Designing a nanobody against a nicotinate-nucleotide adenylyltransferase

The target is the probable nicotinate-nucleotide adenylyltransferase of Endomicrobium trichonymphae.

Target sequence: MHKVAIFGGSFDPVHKSHIQIAKLAFKSLDLKKMIFVIAYTPPHKTKQYAYIEDRISMLKLATGNMQKTEISLYEAQKLETVYSYQTLDYFNSLYPEDEIYMVIGSDSLLDLPIWNNIDYMAGRYKFIVAKRHGFDEVNKNVKYLDRCVFIDKETEDISSTEIRRLVKEDYKKAVSMLNKKVYNYIIQNGLYK

Starting nanobody, numbered sequentially along the chain: QVQLQESGGGLVQAGGSLRLSCAASGSITSGYAMGWYRQAPGKEREFVAAIEYKGNADYADSVKGRFTISRDNAKNTVYLQMNSLKPEDTAVYYCAVENVLTDLISYWGQGTQVTVSS

Modelled complex:
Amino acid sequence: MHKVAIFGGSFDPVHKSHIQIAKLAFKSLDLKKMIFVIAYTPPHKTKQYAYIEDRISMLKLATGNMQKTEISLYEAQKLETVYSYQTLDYFNSLYPEDEIYMVIGSDSLLDLPIWNNIDYMAGRYKFIVAKRHGFDEVNKNVKYLDRCVFIDKETEDISSTEIRRLVKEDYKKAVSMLNKKVYNYIIQNGLYK
Amino acid sequence: QVQLQESGGGLVQAGGSLRLSCAASGSITSGYAMGWYRQAPGKEREFVAAIEYKGNADYADSVKGRFTISRDNAKNTVYLQMNSLKPEDTAVYYCAVENVLTDLISYWGQGTQVTVSS
Repeated sequence: MHKVAIFGGSFDPVHKSHIQIAKLAFKSLDLKKMIFVIAYTPPHKTKQYAYIEDRISMLKLATGNMQKTEISLYEAQKLETVYSYQTLDYFNSLYPEDEIYMVIGSDSLLDLPIWNNIDYMAGRYKFIVAKRHGFDEVNKNVKYLDRCVFIDKETEDISSTEIRRLVKEDYKKAVSMLNKKVYNYIIQNGLYK
Repeated sequence: QVQLQESGGGLVQAGGSLRLSCAASGSITSGYAMGWYRQAPGKEREFVAAIEYKGNADYADSVKGRFTISRDNAKNTVYLQMNSLKPEDTAVYYCAVENVLTDLISYWGQGTQVTVSS
């Protein structure tokens, strides 16, 4: 029995904190595989600013030197909202002999008991909890803590929203938050202007 | 589990202002951004603005300079101050809560109608 982690997101763009979380999860849990599940969102419907093709390309660039990683278009190919339990069930069907983990941030732990479908998900899957900067307290009253595996080291408090703003306003600062190849891709393709 | 309740919509003349509010029924921690989306009749839903716990805000180009988003973390409430309203701003405005790590929308509100008359 091996461990497979699912890391969902828009990755618009993928940044250093995403990659740091992935690397720490590999080290902490000895993962067989991490699957980055890229969300589909038409540019005019959400705050997504890069087309899916560009987001796929940037994610490939950021993960290209990482062993045991995969990018899934499962959610992107649906062209509609896909709930997390649906995505986890799909990958459970592909890896029926493996433990399935969902990556979440520690800053989401206080909300865990009020998540839609949490009893179903926590009964079937586990969570890898990445410690986000500035969030040190674990709510001891959260009933799903026995389903969580915590990463010991803090990760940087970087957001794609901050990067998208900074590319317009202070590009040098935005660069410090990105993998170098991703930064070059953004420049070369004129993204987030 | 988290419910979002919008208020402040209504009818306003072009050039006027409205202030939308959205209160969350549960605690919205620093791992979540709060924001606004809108959907005009016959059109797809589009992003308007979002604000992170720390105050980092992002705006759609069509509203930049006219709309201001703000957030009261103690009240789990986000506000959208809409100035210099235009008929093309007419839409149902939806509050949204988004996971900052994944950029995925976790919760949607029911929506509030904003109508801008010429």

All structures and outcomes here are computed rather than measured, with changes in binding judged by how a prediction model scores each interface.

The first round tries Tyr32Gln in the binder's CDR1, where tyrosine lies against target Ser108 and Asp111 and hydrogen bonds to Trp115. The mutation is predicted to be harmless but no gain, so the starting sequence remains the working design. Glutamine gives up Ser108 and Trp115 but hydrogen bonds to Asp111, which may offset the loss.

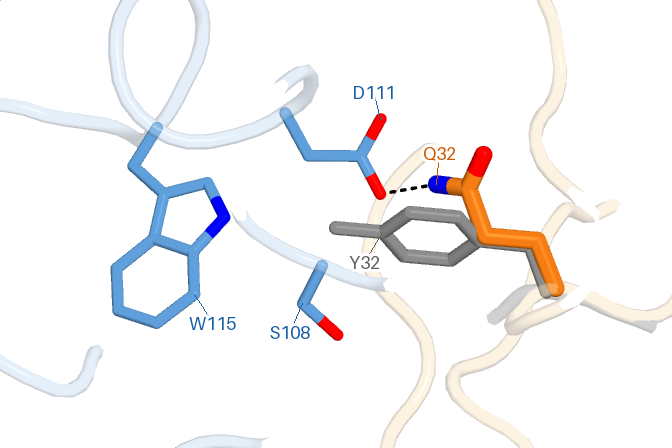
Tyr32Gln, with the old side chain in gray, the new one in orange, and target Ser108, Asp111 and Trp115 in blue. Here and below, any dashes link polar atoms that lie close in one sampled model; the text goes by what most predictions agree on, which may be fewer bonds.

Round two makes Leu101Phe in CDR3. The leucine rests against target Phe7 and Ile21, and its backbone hydrogen bonds to His18. Predicted affinity is about the same, and leucine stays. The ring keeps both hydrophobic partners and reaches target Val103, Ile104, Gly105 and Arg132, but the His18 bond is gone. The pocket apparently accepts a larger nonpolar group without rewarding it.

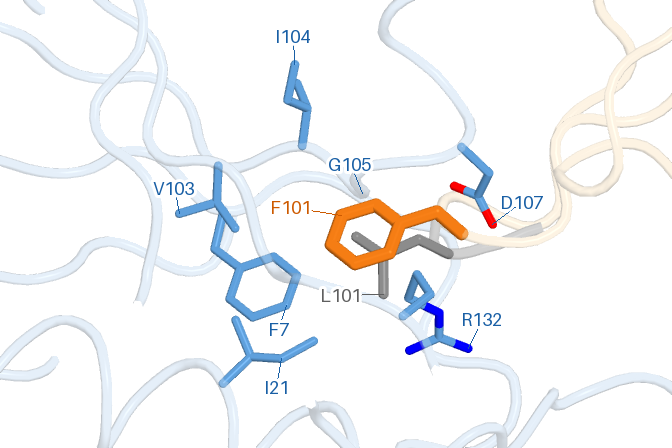
Leu101Phe among target Phe7, Ile21, Val103, Ile104, Gly105 and Arg132.

Round three, Leu101Tyr, replaces the same leucine beside target Phe7 and Ile21. The modelled interface deteriorates sharply, and the mutation is dropped. No reliable binding arrangement emerges. Since tyrosine differs from phenylalanine only by a hydroxyl, the likely trouble is fitting that polar group into a hydrophobic pocket.

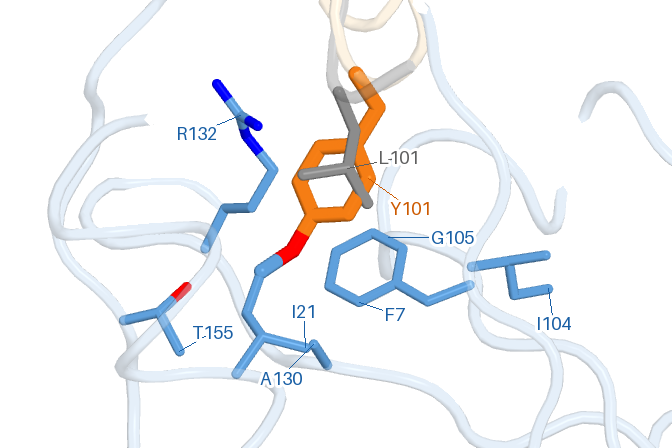
Leu101Tyr with target Phe7, Ile21, Ile104 and Arg132.

Round four combines Glu52Asp in CDR2 with Thr102Asn and Leu104Lys in CDR3. Binder Glu52 hydrogen bonds to target Ser159, Thr102 touches target Gly9 and pairs backbones with Ser10, and Leu104 contacts target Ala39. The set is inferior by the score and is discarded. The model cannot place this binder with confidence. Swapping a packed leucine for a charge may be costly, but no single mutation can be blamed.

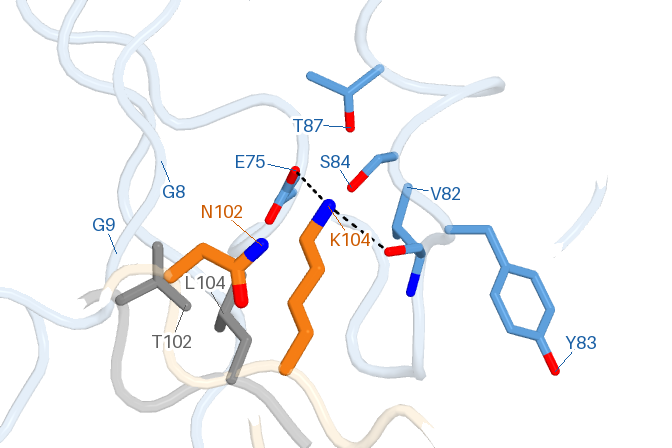
Thr102Asn and Leu104Lys with target Gly8, Gly9, Glu75 and Tyr83.

Round five joins Asp58Trp in CDR2 to Leu101Tyr and Tyr107Phe in CDR3. Asp58 grazes target Thr161, Leu101 fills its pocket, and Tyr107 brushes target Ile114. Predicted affinity is much lower, and none is kept. The placement is again uncertain. Leu101Tyr alone causes a large drop, so little can be learned about its companions.

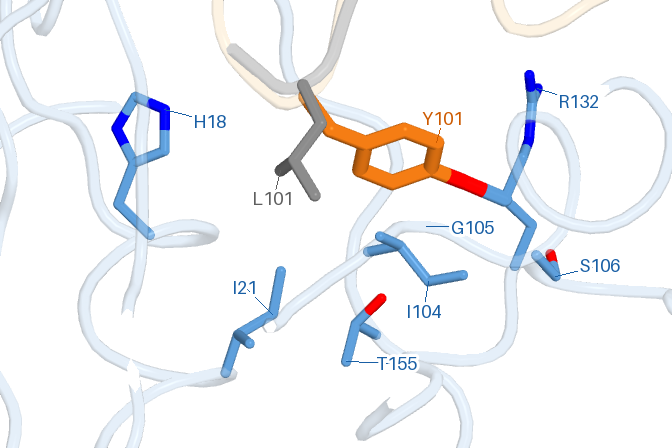
Leu101Tyr with target His18, Ile21, Ile104 and Arg132.

In round six, Glu52Met replaces the carboxylate that hydrogen bonds to target Ser159. This is predicted to be harmful, so glutamate stays. There is no trustworthy structure to inspect, but methionine is a poor hydrogen bond acceptor and probably suits this polar spot less well.

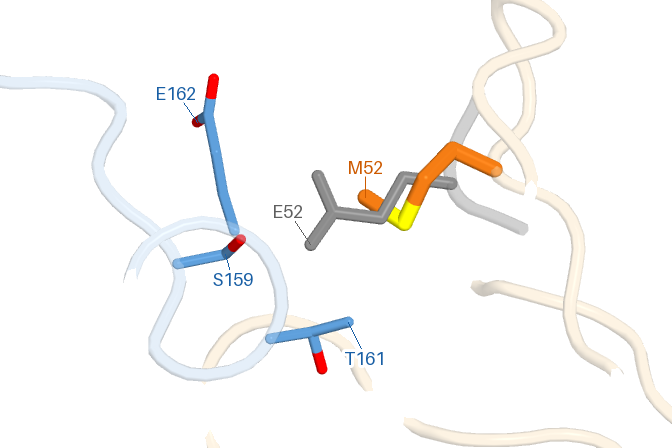
Glu52Met beside target Ser159, Thr161 and Glu162.

Round seven tests Asp103Thr in CDR3, where aspartate forms a salt bridge with target Arg164. The variant is far inferior by the score and is set aside. Its binding geometry is unresolved, but neutral threonine cannot supply the charge pair, which suggests that the bridge is an important anchor.

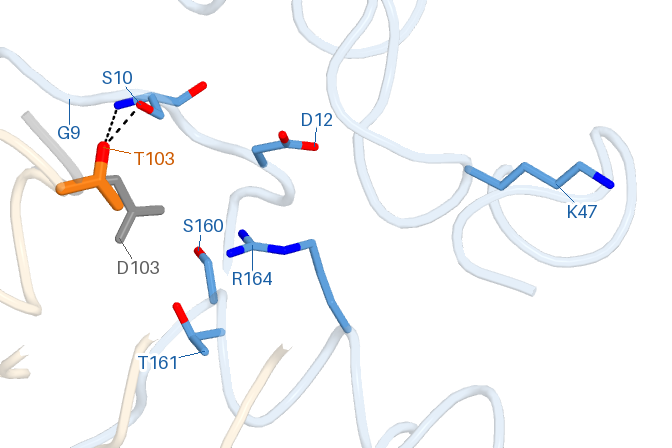
Asp103Thr with target Ser10, Asp12, Ser160 and Arg164.

Round eight brings Gly31Phe to CDR1, at a glycine that only skims target Asp107. Predicted affinity falls, and glycine is retained. The model settles on no dependable arrangement. The ring may lack room, or the loop may need glycine's flexibility.

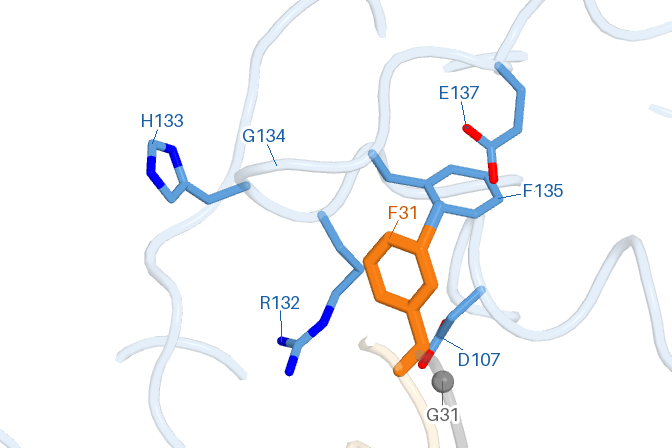
Gly31Phe near target Asp107, Arg132, His133 and Phe135.

Round nine makes Asp58Glu, at the CDR2 aspartate in light contact with target Thr161. The modelled interface improves, and Glu58 enters the working design. Glutamate settles against Thr161 and forms a salt bridge with target Arg164. One extra methylene seems to bring the same charge within reach of a partner.

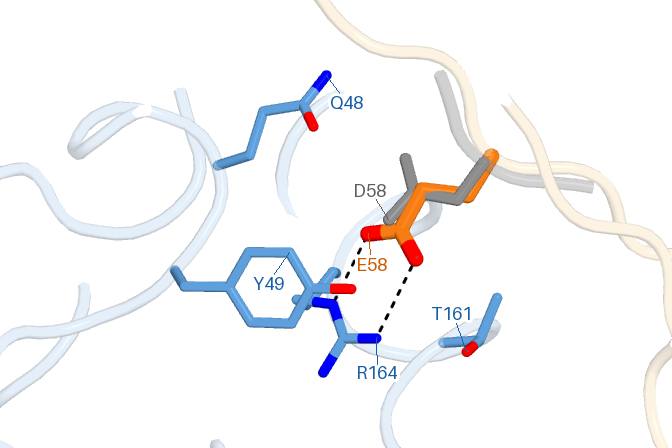
Asp58Glu with target Gln48, Tyr49, Thr161 and Arg164.

Round ten combines Glu58Asp with Val100Ile and Leu101Met in CDR3. Glu58 engages target Thr161 and Arg164, Val100 grazes target Ser159, and Leu101 meets target Phe7, His18 and Ile21. Together they are predicted to be harmful and are not adopted. Isoleucine sits more firmly on Ser159, and methionine keeps leucine's contacts while adding target Ile104 and Gly105, but Asp58 loses the salt bridge. Given round nine, that loss is a plausible cause, though it is not isolated here.

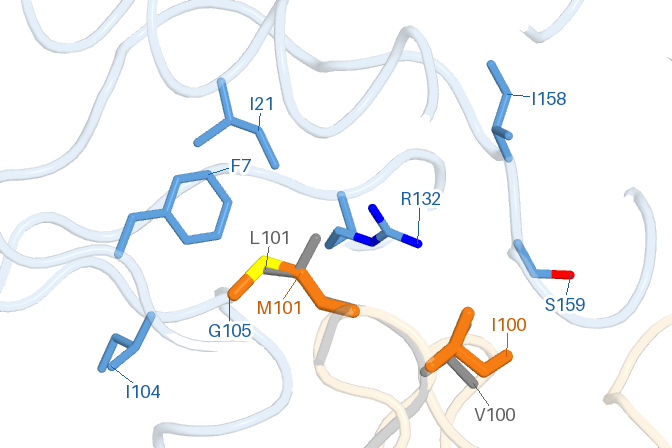
Leu101Met and Val100Ile with target Phe7, Ile21, Ile104 and Ser159.

Round eleven tries Tyr32Lys, where the tyrosine now leans on target Asp111. Predicted affinity is higher, and Lys32 is carried forward. Lysine forms a salt bridge with Asp111. Neutral glutamine bonded to the same aspartate without benefit, so the positive charge probably makes the difference.

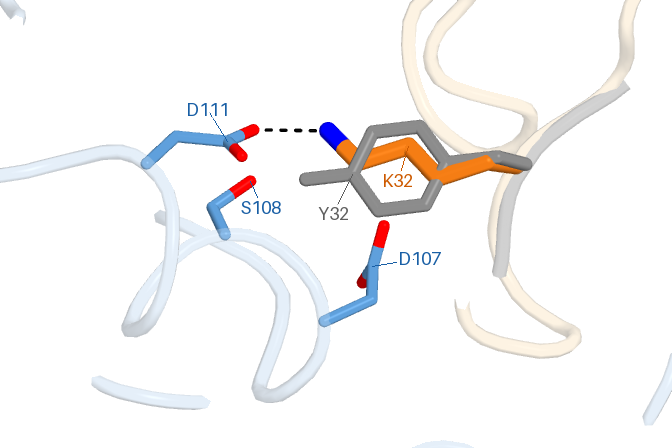
Tyr32Lys beside target Asp107, Ser108 and Asp111.

Round twelve takes Glu52Asp alone. The glutamate currently hydrogen bonds to target Ser159 and lies against Thr161. The variant is superior by the score and becomes the working design. Aspartate itself scarcely reaches Ser159, but other binder residues gain: the Gly31 backbone bonds to target Arg132, and Tyr53 meets target Phe135 and hydrogen bonds to Asp157. The shorter acid may let CDR1 and CDR2 seat better. This mutation was part of the discarded set in round four, so a group's result need not hold for each member.

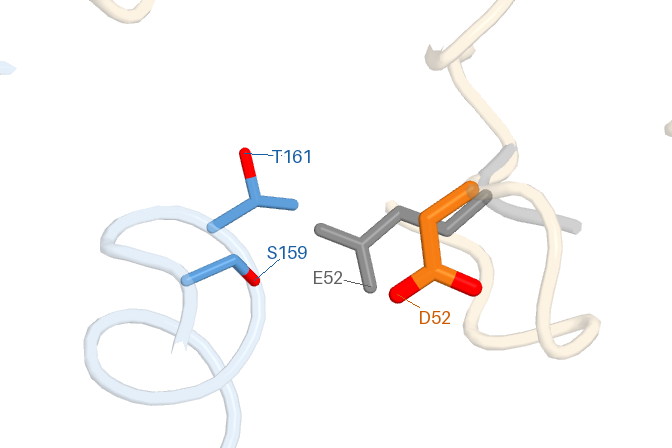
Glu52Asp with target Ser159 and Thr161.

Round thirteen makes Lys32Tyr and Ala33Ile in CDR1 and Ile105Val in CDR3. Lys32 now pairs with both target Asp107 and Asp111, Ala33 has no lasting contact, and Ile105 brushes target His44. The modelled interface deteriorates, leaving the working design unchanged. Tyrosine offers hydrogen bonds but no salt bridges, Ile33 just reaches target Thr161, and Val105 has no stable partner. Contacts with target Arg132 and Phe135 also disappear. The lost charge is a likely contributor, in line with round eleven.

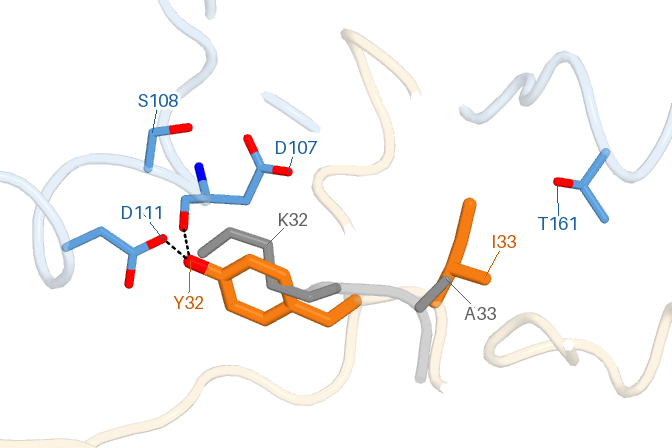
Lys32Tyr and Ala33Ile with target Asp107, Ser108, Asp111 and Thr161.

Round fourteen tests Leu101Arg, with the leucine now against target Phe7, Ile21 and Ile104 and its backbone bonded to His18. The mutation is predicted to be very harmful and is rejected. Of those partners arginine keeps only Phe7, and neighboring binder residues Asn99 and Val100 lose their hold on target Ser108, Arg132 and Ser159. A charge in this hydrophobic pocket probably unsettles the loop.

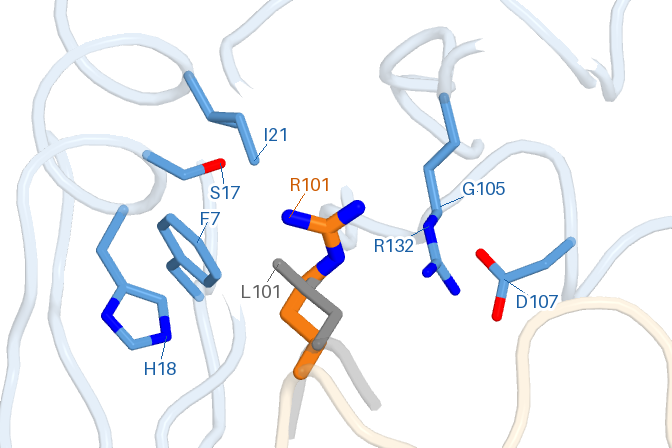
Leu101Arg among target Phe7, His18, Ile21 and Arg132.

Round fifteen makes Tyr107Asp in CDR3. The tyrosine now hydrogen bonds to target Asp111 and lies across both it and Ile114. Predicted affinity is lower, so tyrosine stays. The new aspartate loses these contacts and puts a negative charge near Asp111, so repulsion and lost packing may both contribute.

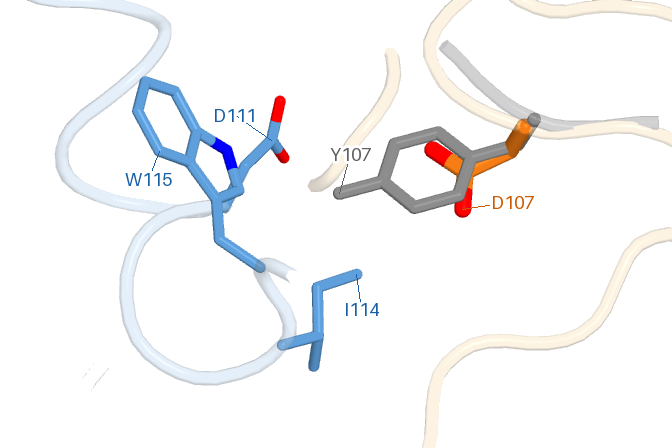
Tyr107Asp with target Asp111, Ile114 and Trp115.

Round sixteen combines Ala33Thr in CDR1 with Glu98Ile and Ile105Pro in CDR3. Ala33 has no regular partner, while Glu98 and Ile105 only graze target Thr161 and His44, respectively. The combination is predicted to be helpful, and all three are kept. Thr33 lightly touches Thr161, and the other two make no persistent contact. Elsewhere, binder Phe47 gains target Tyr49, binder Trp108 loses His44, and Asp52 bonds to Ser159 while nearing the like charge of target Glu162. These contacts do not clearly explain the gain. A change in CDR3 shape or stiffness is possible, but no one mutation can be credited.

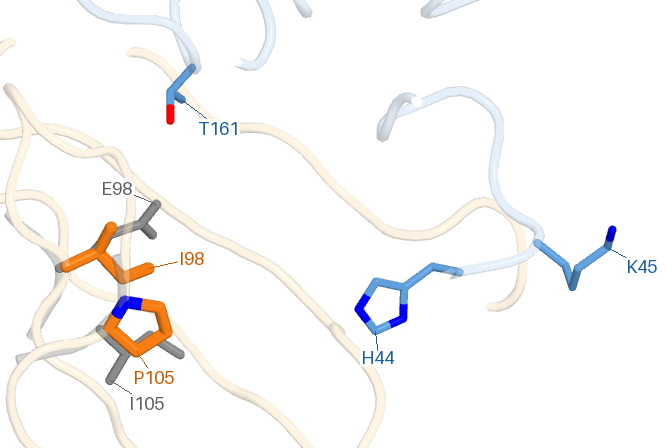
Glu98Ile and Ile105Pro with target His44, Lys45 and Thr161.

The best design overall carries Tyr32Lys, Ala33Thr, Glu52Asp, Asp58Glu, Glu98Ile and Ile105Pro. It is far superior to the start by the score, and its interface is modelled with confidence.

Final sequence: QVQLQESGGGLVQAGGSLRLSCAASGSITSGKTMGWYRQAPGKEREFVAAIDYKGNAEYADSVKGRFTISRDNAKNTVYLQMNSLKPEDTAVYYCAVINVLTDLPSYWGQGTQVTVSS

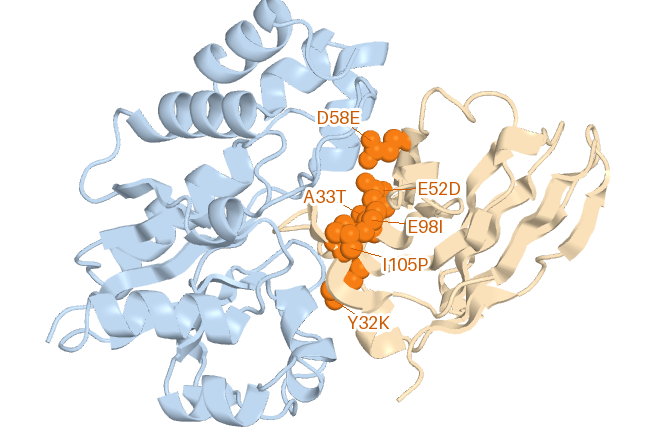
The whole final complex, with the target in pale blue, the binder in pale orange and the side chains that differ from the start as orange spheres.

Against this target, the predictions favor a nonpolar CDR3 anchor supported by matched charges. Binder position 101 suits leucine or phenylalanine against target Phe7 and Ile21, while Thr102 and Leu104 lie along target Gly9, Ser10 and Ala39. Target Arg164 calls for acids that can reach it, here Asp103 and Glu58. The acidic patch of target Asp107 and Asp111 favors lysine at binder position 32, with binder Tyr107 covering Asp111 and Ile114. Aspartate is the best of the residues tried at 52, and Thr33, Ile98 and Pro105 are supported only as a set.

The predictions argue against tyrosine or arginine at binder position 101, a bulky ring at 31, methionine at 52, an acid at 107, and giving up the salt bridges to target Arg164 and Asp111.